# Substitutions in a nanobody against a DUF5071 protein

The target is a DUF5071 domain-containing protein from Flavobacterium columnare.

Target sequence: MNKSNLIPKNKEDVEFIKELELQSIEKVKEVIEELLEWMQDGNWPQASLIANYLKPHLNYFEKEIINVLNTNDDMWKYWIMKSLVLNSNEMPSKKILDKISQICYNPTQDEKESEVDIVAYEILNKYTSLPRSSKSEP

Starting nanobody (both chains are numbered sequentially): QVQLVESGGGLVQPGGSLRLSCVASGFTSDRDVMNWFRQAPGKEREFVAGVLSGGGFTYYADSVKGRFTVSRDDAKNTVYLQMNSLKPEDTGVYYCKRYDFLTREDLWGQGTQVTVSS

Folding the sequences together gives this model.
């Protein structure tokens, strides 16, 4: 498997997805970080293609997601959270949810300005069920 | 204007309990988080616990997990911090903070002193 064919060659390359989609997630482990780097701007067509391939496997690359969330690149954090975590139908792992909670409960000023805290709130609201009438239930 | 007023602090022996309250005036919220922070003398203010609007989602600092419980009563615009098994290192001024996700504004209370000493 030629790993360079699994990653966009430039901003005009959308053909890489044809080879990527043939691979199991286990076989592309070494390129996941590079794929996530192409999601730094969700307006790029590559970002949407990569998100669709990756999001059924969210918890398989938990470490790489948390590495992004630990950076100071708030636009990258925004798009990873919005495109992979919020839009996933898979329950995010405890480690992912713990990091999302840190952002939601105590965001940095930059995270607030980039609306990363709002996406964190939306993720928690989606994946942690609100108890029905939690204050009034025995 | 929106104001936060904490109460319930005091002097307590190690192992004891206190219940803090924070009453918020002048708002009804459905997109906020209510947090407790504390500050010991000579130290930075640190996060303790928080609860999202609706009261079902909570988050705790590791140092207080299992001992403290945060809750809110949105009908009374009040957030509570039940503190059990108190230790001397829990001593400090406890601040209530509200963050509104729509306006992106922080609001702080003036704090209530908690002292854990034998």
């Amino acid at each position: 498997m030629n790993k360079s064919n699994l990653i966009p060659k430039n901003k005009e390359d959308v053909e890489f997805i044809k080879e990527l989609e043939l691979q199991s997630i286990e076989k592309v482990k070494e390129v996941i970080e590079e794929l996530l780097e192409w999601m730094q701007d969700g307006n790029w067509p590559q970002a949407s293609l990569i998100a669709n391939y990756l999001k059924p496997h969210l918890n398989y690359f938990e470490k790489e997601i948390i590495n992004v969330l630990n950076t100071n690149d708030d636009m990258w954090k925004y798009w990873i959270m919005k495109s992979l975590v919020l839009n996933s139908n898979e329950m995010p792992s405890k480690k992912i949810l713990d990091k999302i909670s840190q952002i939601c409960y105590n965001p940095t000023q930059d995270e607030k300005e980039s609306e990363v805290d709002i996406v964190a709130y939306e993720i928690l609201n989606k994946y942690t069920s609100l108890p029905r009438s939690s204050k009034s239930e025995p | 204007q929106v104001q936060l007023v904490e109460s319930g602090g005091g002097l307590v022996q190690p192992g004891g309990s206190l219940r803090l309250s924070c009453v918020a005036s002048g708002f009804t919220s459905d997109r906020d988080v209510m947090n407790w922070f504390r500050q010991a003398p000579g130290k930075e203010r640190e996060f303790v616990a928080g609860v999202l609007s609706g009261g079902g989602f909570t988050y705790y600092a590791d140092s207080v997990k299992g001992r403290f419980t945060v809750s809110r009563d949105d009908a009374k615009n009040t957030v509570y911090l039940q503190m059990n098994s108190l230790k001397p290192e829990d001593t400090g001024v406890y601040y209530c903070k509200r963050y509104d996700f729509l306006t992106r504004e922080d609001l702080w209370g003036q704090g209530t002193q908690v002292t854990v000493s034998s």

Every structure and binding effect described here is a computer prediction, not a measurement.

## Step 1: Asp30→Gly + Phe57→Trp

The nanobody's Asp30 (CDR1) grazes target Tyr121, while Phe57 (CDR2) rests on target Thr128 and makes a backbone hydrogen bond to Tyr105. What comes of shrinking one and enlarging the other?

Result: The pair is predicted to be neutral, so the starting design remains the reference, the best so far. Trp57 keeps the old contacts and reaches target Leu97, Leu124 and Arg132, yet the wider footprint brings no evident gain.

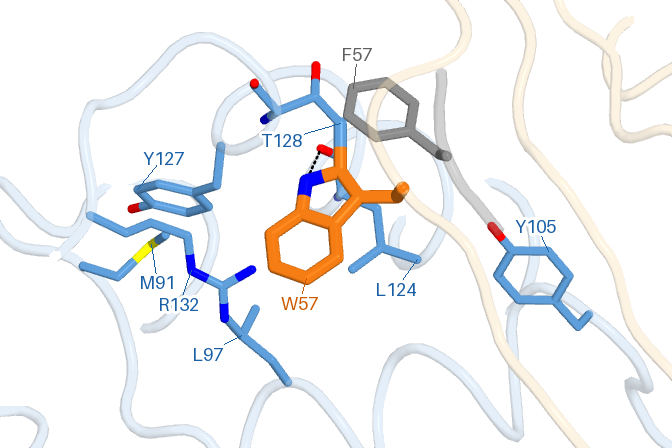
Phe57→Trp near target Tyr105, Leu124 and Thr128, with the old side chain gray, the new one orange and target residues blue. Only one of the repeated predictions is pictured each time, with dashes for its possible hydrogen bonds; a bond that most other predictions lack is treated as absent in the text.

## Step 2: Leu52→Asp

Leu52 in CDR2 lies against target Tyr105, Tyr121 and Leu124. Does a carboxylate suit this spot?

Result: The substitution is expected to reduce affinity, and no reliable pose emerges. Burying a charge among aromatic and aliphatic side chains is probably costly.

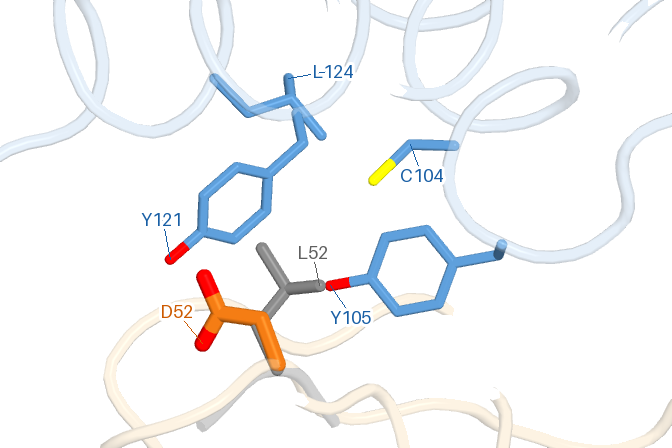
Leu52→Asp, overlaid on the reference pose, near target Tyr105, Tyr121 and Leu124.

## Step 3: Tyr59→Ile + Phe101→Trp

Tyr59 (CDR2) covers target Ser101, Gln102 and Tyr105, and the nanobody's Phe101 (CDR3) meets target Cys104, Asp117 and Tyr121. How do different hydrophobic shapes fare?

Result: This variant comes out far behind in the prediction, with its placement uncertain. Either the lost ring at 59 or the added bulk at 101 could be responsible.

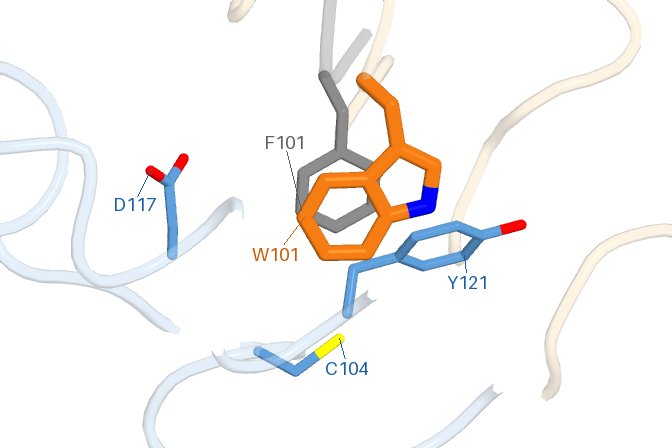
Phe101→Trp near target Cys104, Asp117 and Tyr121.

## Step 4: Tyr59→His

Can a smaller ring take over the contacts of Tyr59 with target Ser101, Gln102 and Tyr105?

Result: Histidine is predicted to be deleterious and yields no dependable pose. Shorter and more polar, it may cover this surface less well.

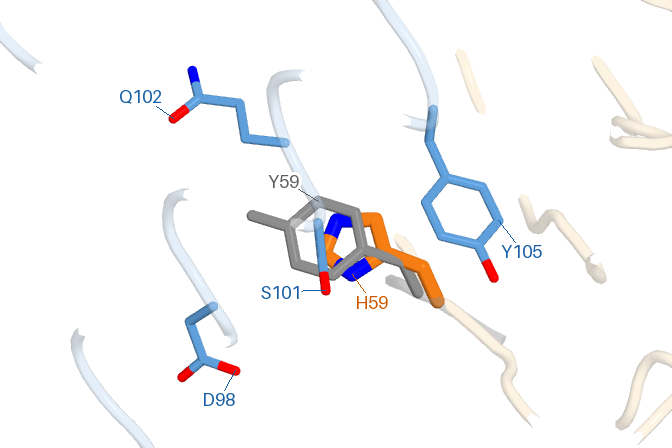
Tyr59→His near target Ser101, Gln102 and Tyr105.

## Step 5: Phe57→Leu

Phe57 touches target Thr128 and bonds to Tyr105 through its backbone. What happens without its ring?

Result: Leucine is expected to enhance affinity, and this design becomes the reference. Leu57 retains both contacts and adds target Leu124, while the nanobody's Arg104 now meets target Ile118. Tryptophan also reached Leu124, so any advantage may lie in leucine's compact fit.

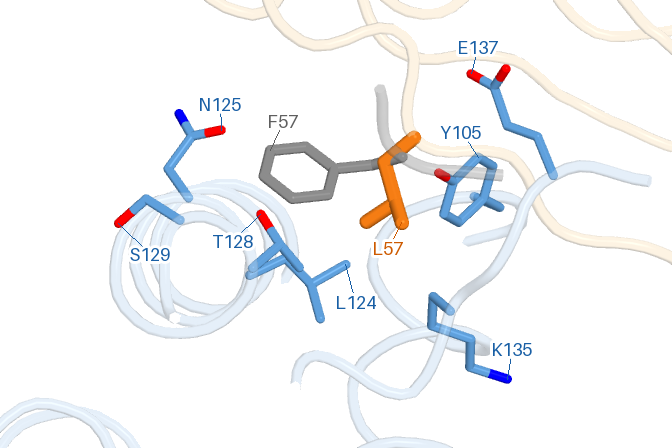
Phe57→Leu near target Tyr105, Leu124 and Thr128.

## Step 6: Arg104→Trp

Arg104 in CDR3 forms a salt bridge with target Glu115 and leans on Ile118. Would a large aromatic group serve here?

Result: Predicted affinity falls sharply, and the complex cannot be modelled with confidence. A rigid indole may fit poorly beside this charged loop.

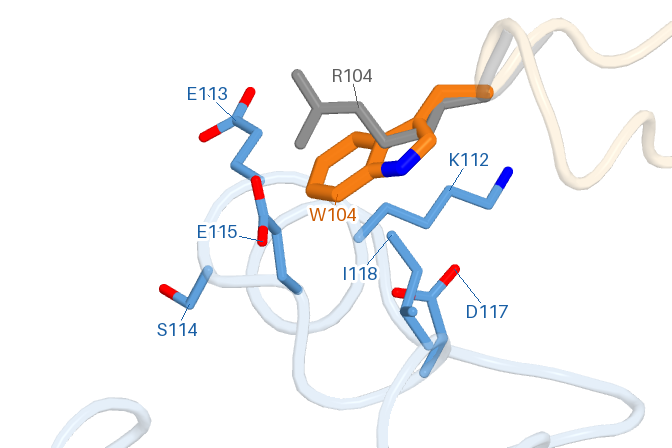
Arg104→Trp, overlaid on the reference pose, near target Lys112, Glu115 and Ile118.

## Step 7: Phe101→Ile

In the reference, Phe101 sits against target Cys104, Ile118 and Tyr121. How does a branched aliphatic side chain compare?

Result: Isoleucine comes out behind in the prediction. It holds on to Tyr121 alone, which suggests that a ring is needed to span the site.

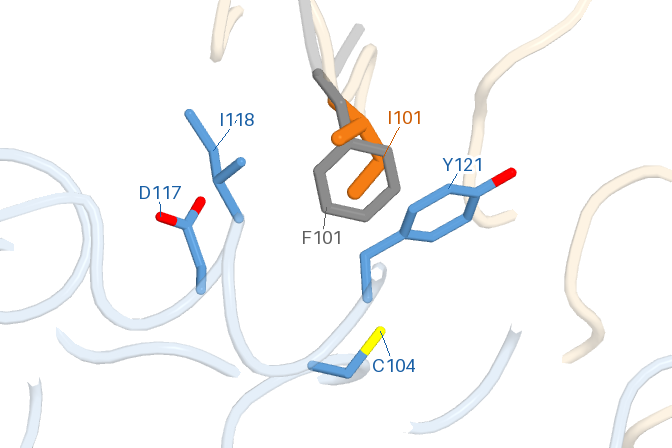
Phe101→Ile near target Cys104, Ile118 and Tyr121.

## Step 8: Arg104→Gln

Arg104 pairs with target Glu115 and touches Ile118. How much does its charge matter?

Result: Glutamine is predicted to be neutral, and the reference keeps arginine. Gln104 trades those contacts for a hydrogen bond to the backbone of target Lys112. The salt bridge thus seems replaceable, and tryptophan's penalty more likely reflects bulk or shape.

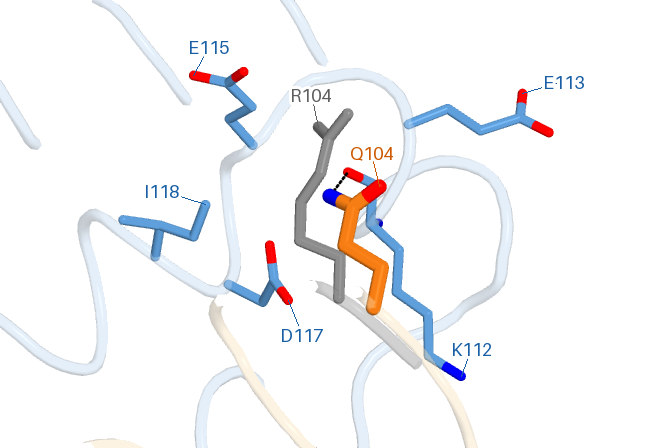
Arg104→Gln near target Lys112, Glu115 and Ile118.

## Step 9: Leu52→Ile + Tyr59→Val

Leu52 contacts target Tyr105 and Tyr121, and Tyr59 contacts target Ser101, Gln102 and Tyr105. What do β-branched side chains do at both positions?

Result: Together they are expected to reduce affinity greatly, leaving no trustworthy pose. Packing around target Tyr105 may suffer, though the two effects cannot be separated.

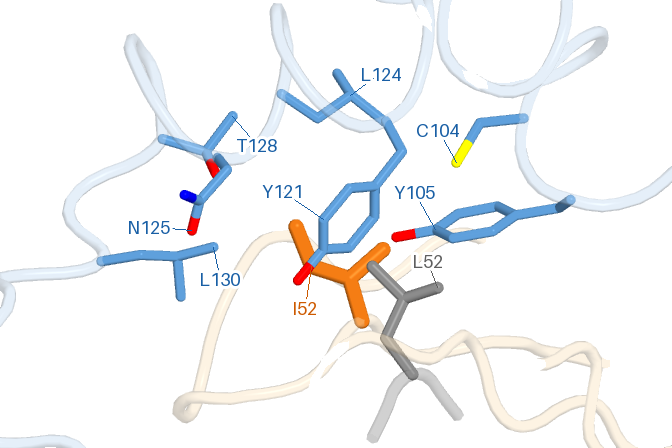
Leu52→Ile near target Tyr105, Tyr121 and Leu124.

## Step 10: Gly55→Val + Tyr59→Thr

Gly55 in CDR2 has no lasting contact, whereas Tyr59 spans target Ser101, Gln102 and Tyr105. What if the first grows and the second shrinks?

Result: The combination is predicted to be deleterious. Val55 reaches target Ser129 and the nanobody's Ser53 hydrogen-bonds to target Tyr121, but Thr59 keeps only Tyr105. The nanobody's Phe47 and Arg104 also lose target Tyr105 and Ile118, respectively. Losing Tyr59 is a plausible cause, although Val55 may contribute.

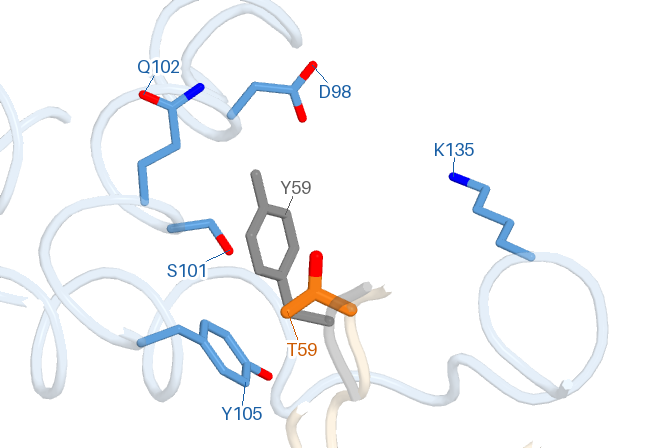
Tyr59→Thr near target Ser101, Gln102 and Tyr105.

## Step 11: Arg31→Asn + Asp32→Thr

In CDR1, Arg31 now only brushes target Tyr121, and Asp32 makes no consistent contact. What follows when both become uncharged?

Result: The pair comes out ahead in the prediction and is carried into the reference. Asn31 rests on Tyr121 and hydrogen-bonds to it, Thr32 has no steady partner, and the nanobody's Tyr99 stops packing against target Asp117. The new bond may explain the gain, but neither substitution is tested alone.

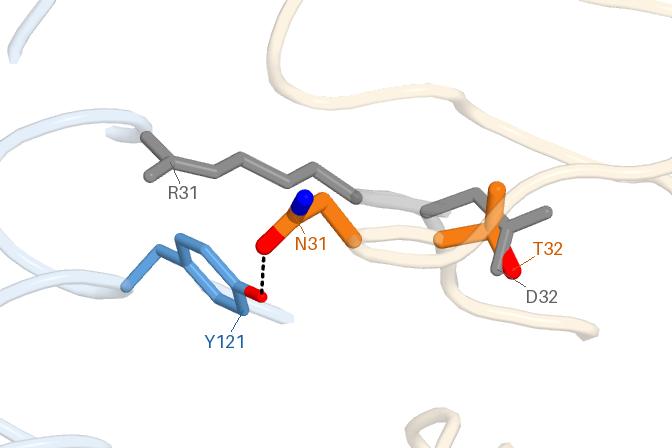
Arg31→Asn + Asp32→Thr near target Tyr121.

## Step 12: Asn35→Asp + Gly50→Phe

Asn35 (CDR1) hydrogen-bonds to the backbone of target Tyr105, a residue that Gly50 (CDR2) scarcely reaches. How does Tyr105 respond to a new charge and a new ring?

Result: The pair is predicted to be strongly deleterious, and its pose is unresolved. Aspartate lacks asparagine's side-chain hydrogen-bond donor, and phenylalanine may crowd the site.

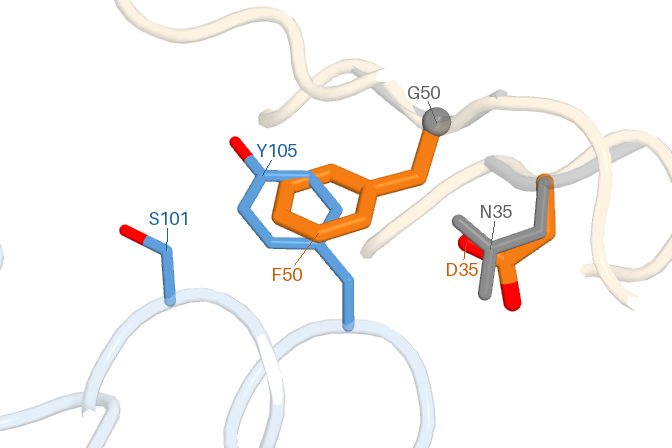
Asn35→Asp + Gly50→Phe, overlaid on the reference pose, near target Ser101 and Tyr105.

## Step 13: Phe101→Tyr

Phe101 nestles against target Cys104, Ile118 and Tyr121. What difference does a hydroxyl make?

Result: Predicted affinity is about unchanged, so phenylalanine stays. Tyr101 still touches Cys104 and Tyr121 and hydrogen-bonds to the Cys104 backbone, but loses Ile118. Gain and loss may cancel.

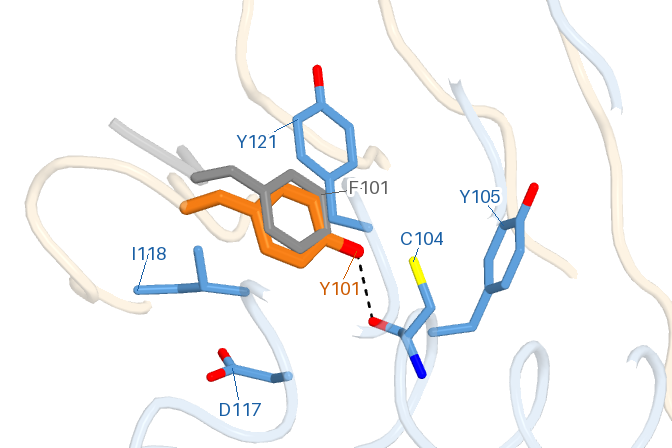
Phe101→Tyr near target Cys104, Ile118 and Tyr121.

## Step 14: Tyr99→Arg

Tyr99 in CDR3 lies along target Lys112 and hydrogen-bonds to Asp117. How does a positive charge fare between them?

Result: Arginine is predicted to be beneficial and joins the reference. It keeps the Lys112 contact and forms a salt bridge with Asp117, the likely source of the gain. The nanobody's Phe101 also packs against Asp117, while Arg104 gives up a hydrogen bond to the Lys112 backbone.

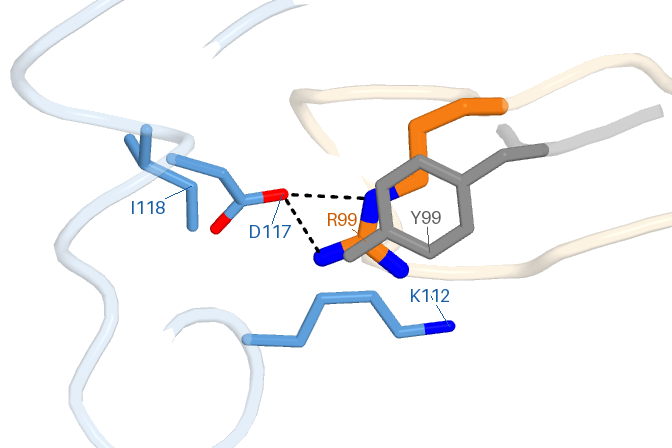
Tyr99→Arg near target Lys112, Asp117 and Ile118.

## Step 15: Gly50→Phe

Gly50 makes only glancing contact with target Tyr105. What does phenylalanine do here with Asn35 intact?

Result: It is expected to reduce affinity severely. Phe50 meets Tyr105, but the pose shifts. The nanobody's Lys97 bonds to target Asn106, and Arg99 reaches target Cys104 and Tyr105. Meanwhile its Asn31 loses the hydrogen bond to target Tyr121, Leu52 leaves that residue, and Phe47 leaves Tyr105. The ring probably has no room in the original pose, which could also account for step 12.

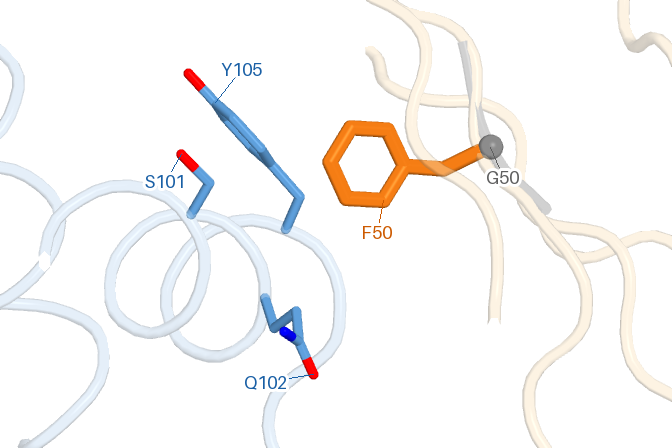
Gly50→Phe, with the old nanobody overlaid on the new pose, near target Ser101, Gln102 and Tyr105.

## The best design

The design from step 14 is the overall best, carrying Arg31→Asn + Asp32→Thr + Phe57→Leu + Tyr99→Arg. It comes out far ahead of the start in the prediction, with moderate confidence in the modelled interface.

Final sequence: QVQLVESGGGLVQPGGSLRLSCVASGFTSDNTVMNWFRQAPGKEREFVAGVLSGGGLTYYADSVKGRFTVSRDDAKNTVYLQMNSLKPEDTGVYYCKRRDFLTREDLWGQGTQVTVSS

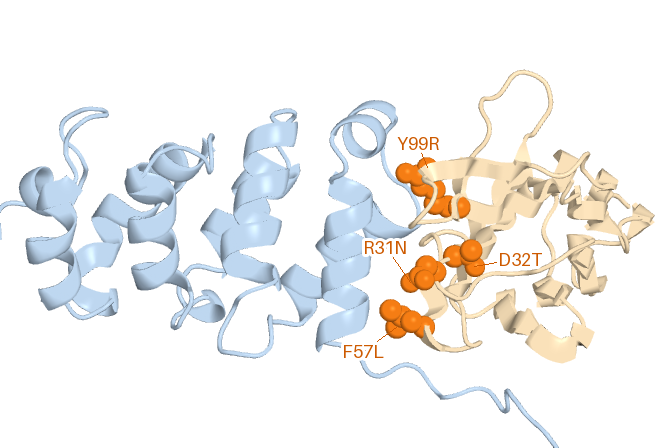
The whole final complex, with the target pale blue, the nanobody pale orange and the changed side chains as orange spheres.

## What this target wants

The predictions favor a close fit around target Tyr105, supplied by the nanobody's Val33, framework Phe47, Leu52 and Tyr59, with hydrogen bonds from Asn35 and the Leu57 backbone. They prefer tyrosine at 59, compact leucine at 57 and glycine at 50.

Target Tyr121 is best served by hydrophobic Leu52, phenylalanine or tyrosine at nanobody position 101, and a hydrogen-bonding Asn31, tested only alongside Thr32.

The target's charged patch favors complementary partners: Arg99 for Asp117, Asp106 (never varied) for Lys112, and Arg104 for Glu115, although glutamine does about as well at 104.

On the nanobody, the predictions argue against aspartate at 52, large rings at 50 or 104, isoleucine at 101 and smaller side chains at 59.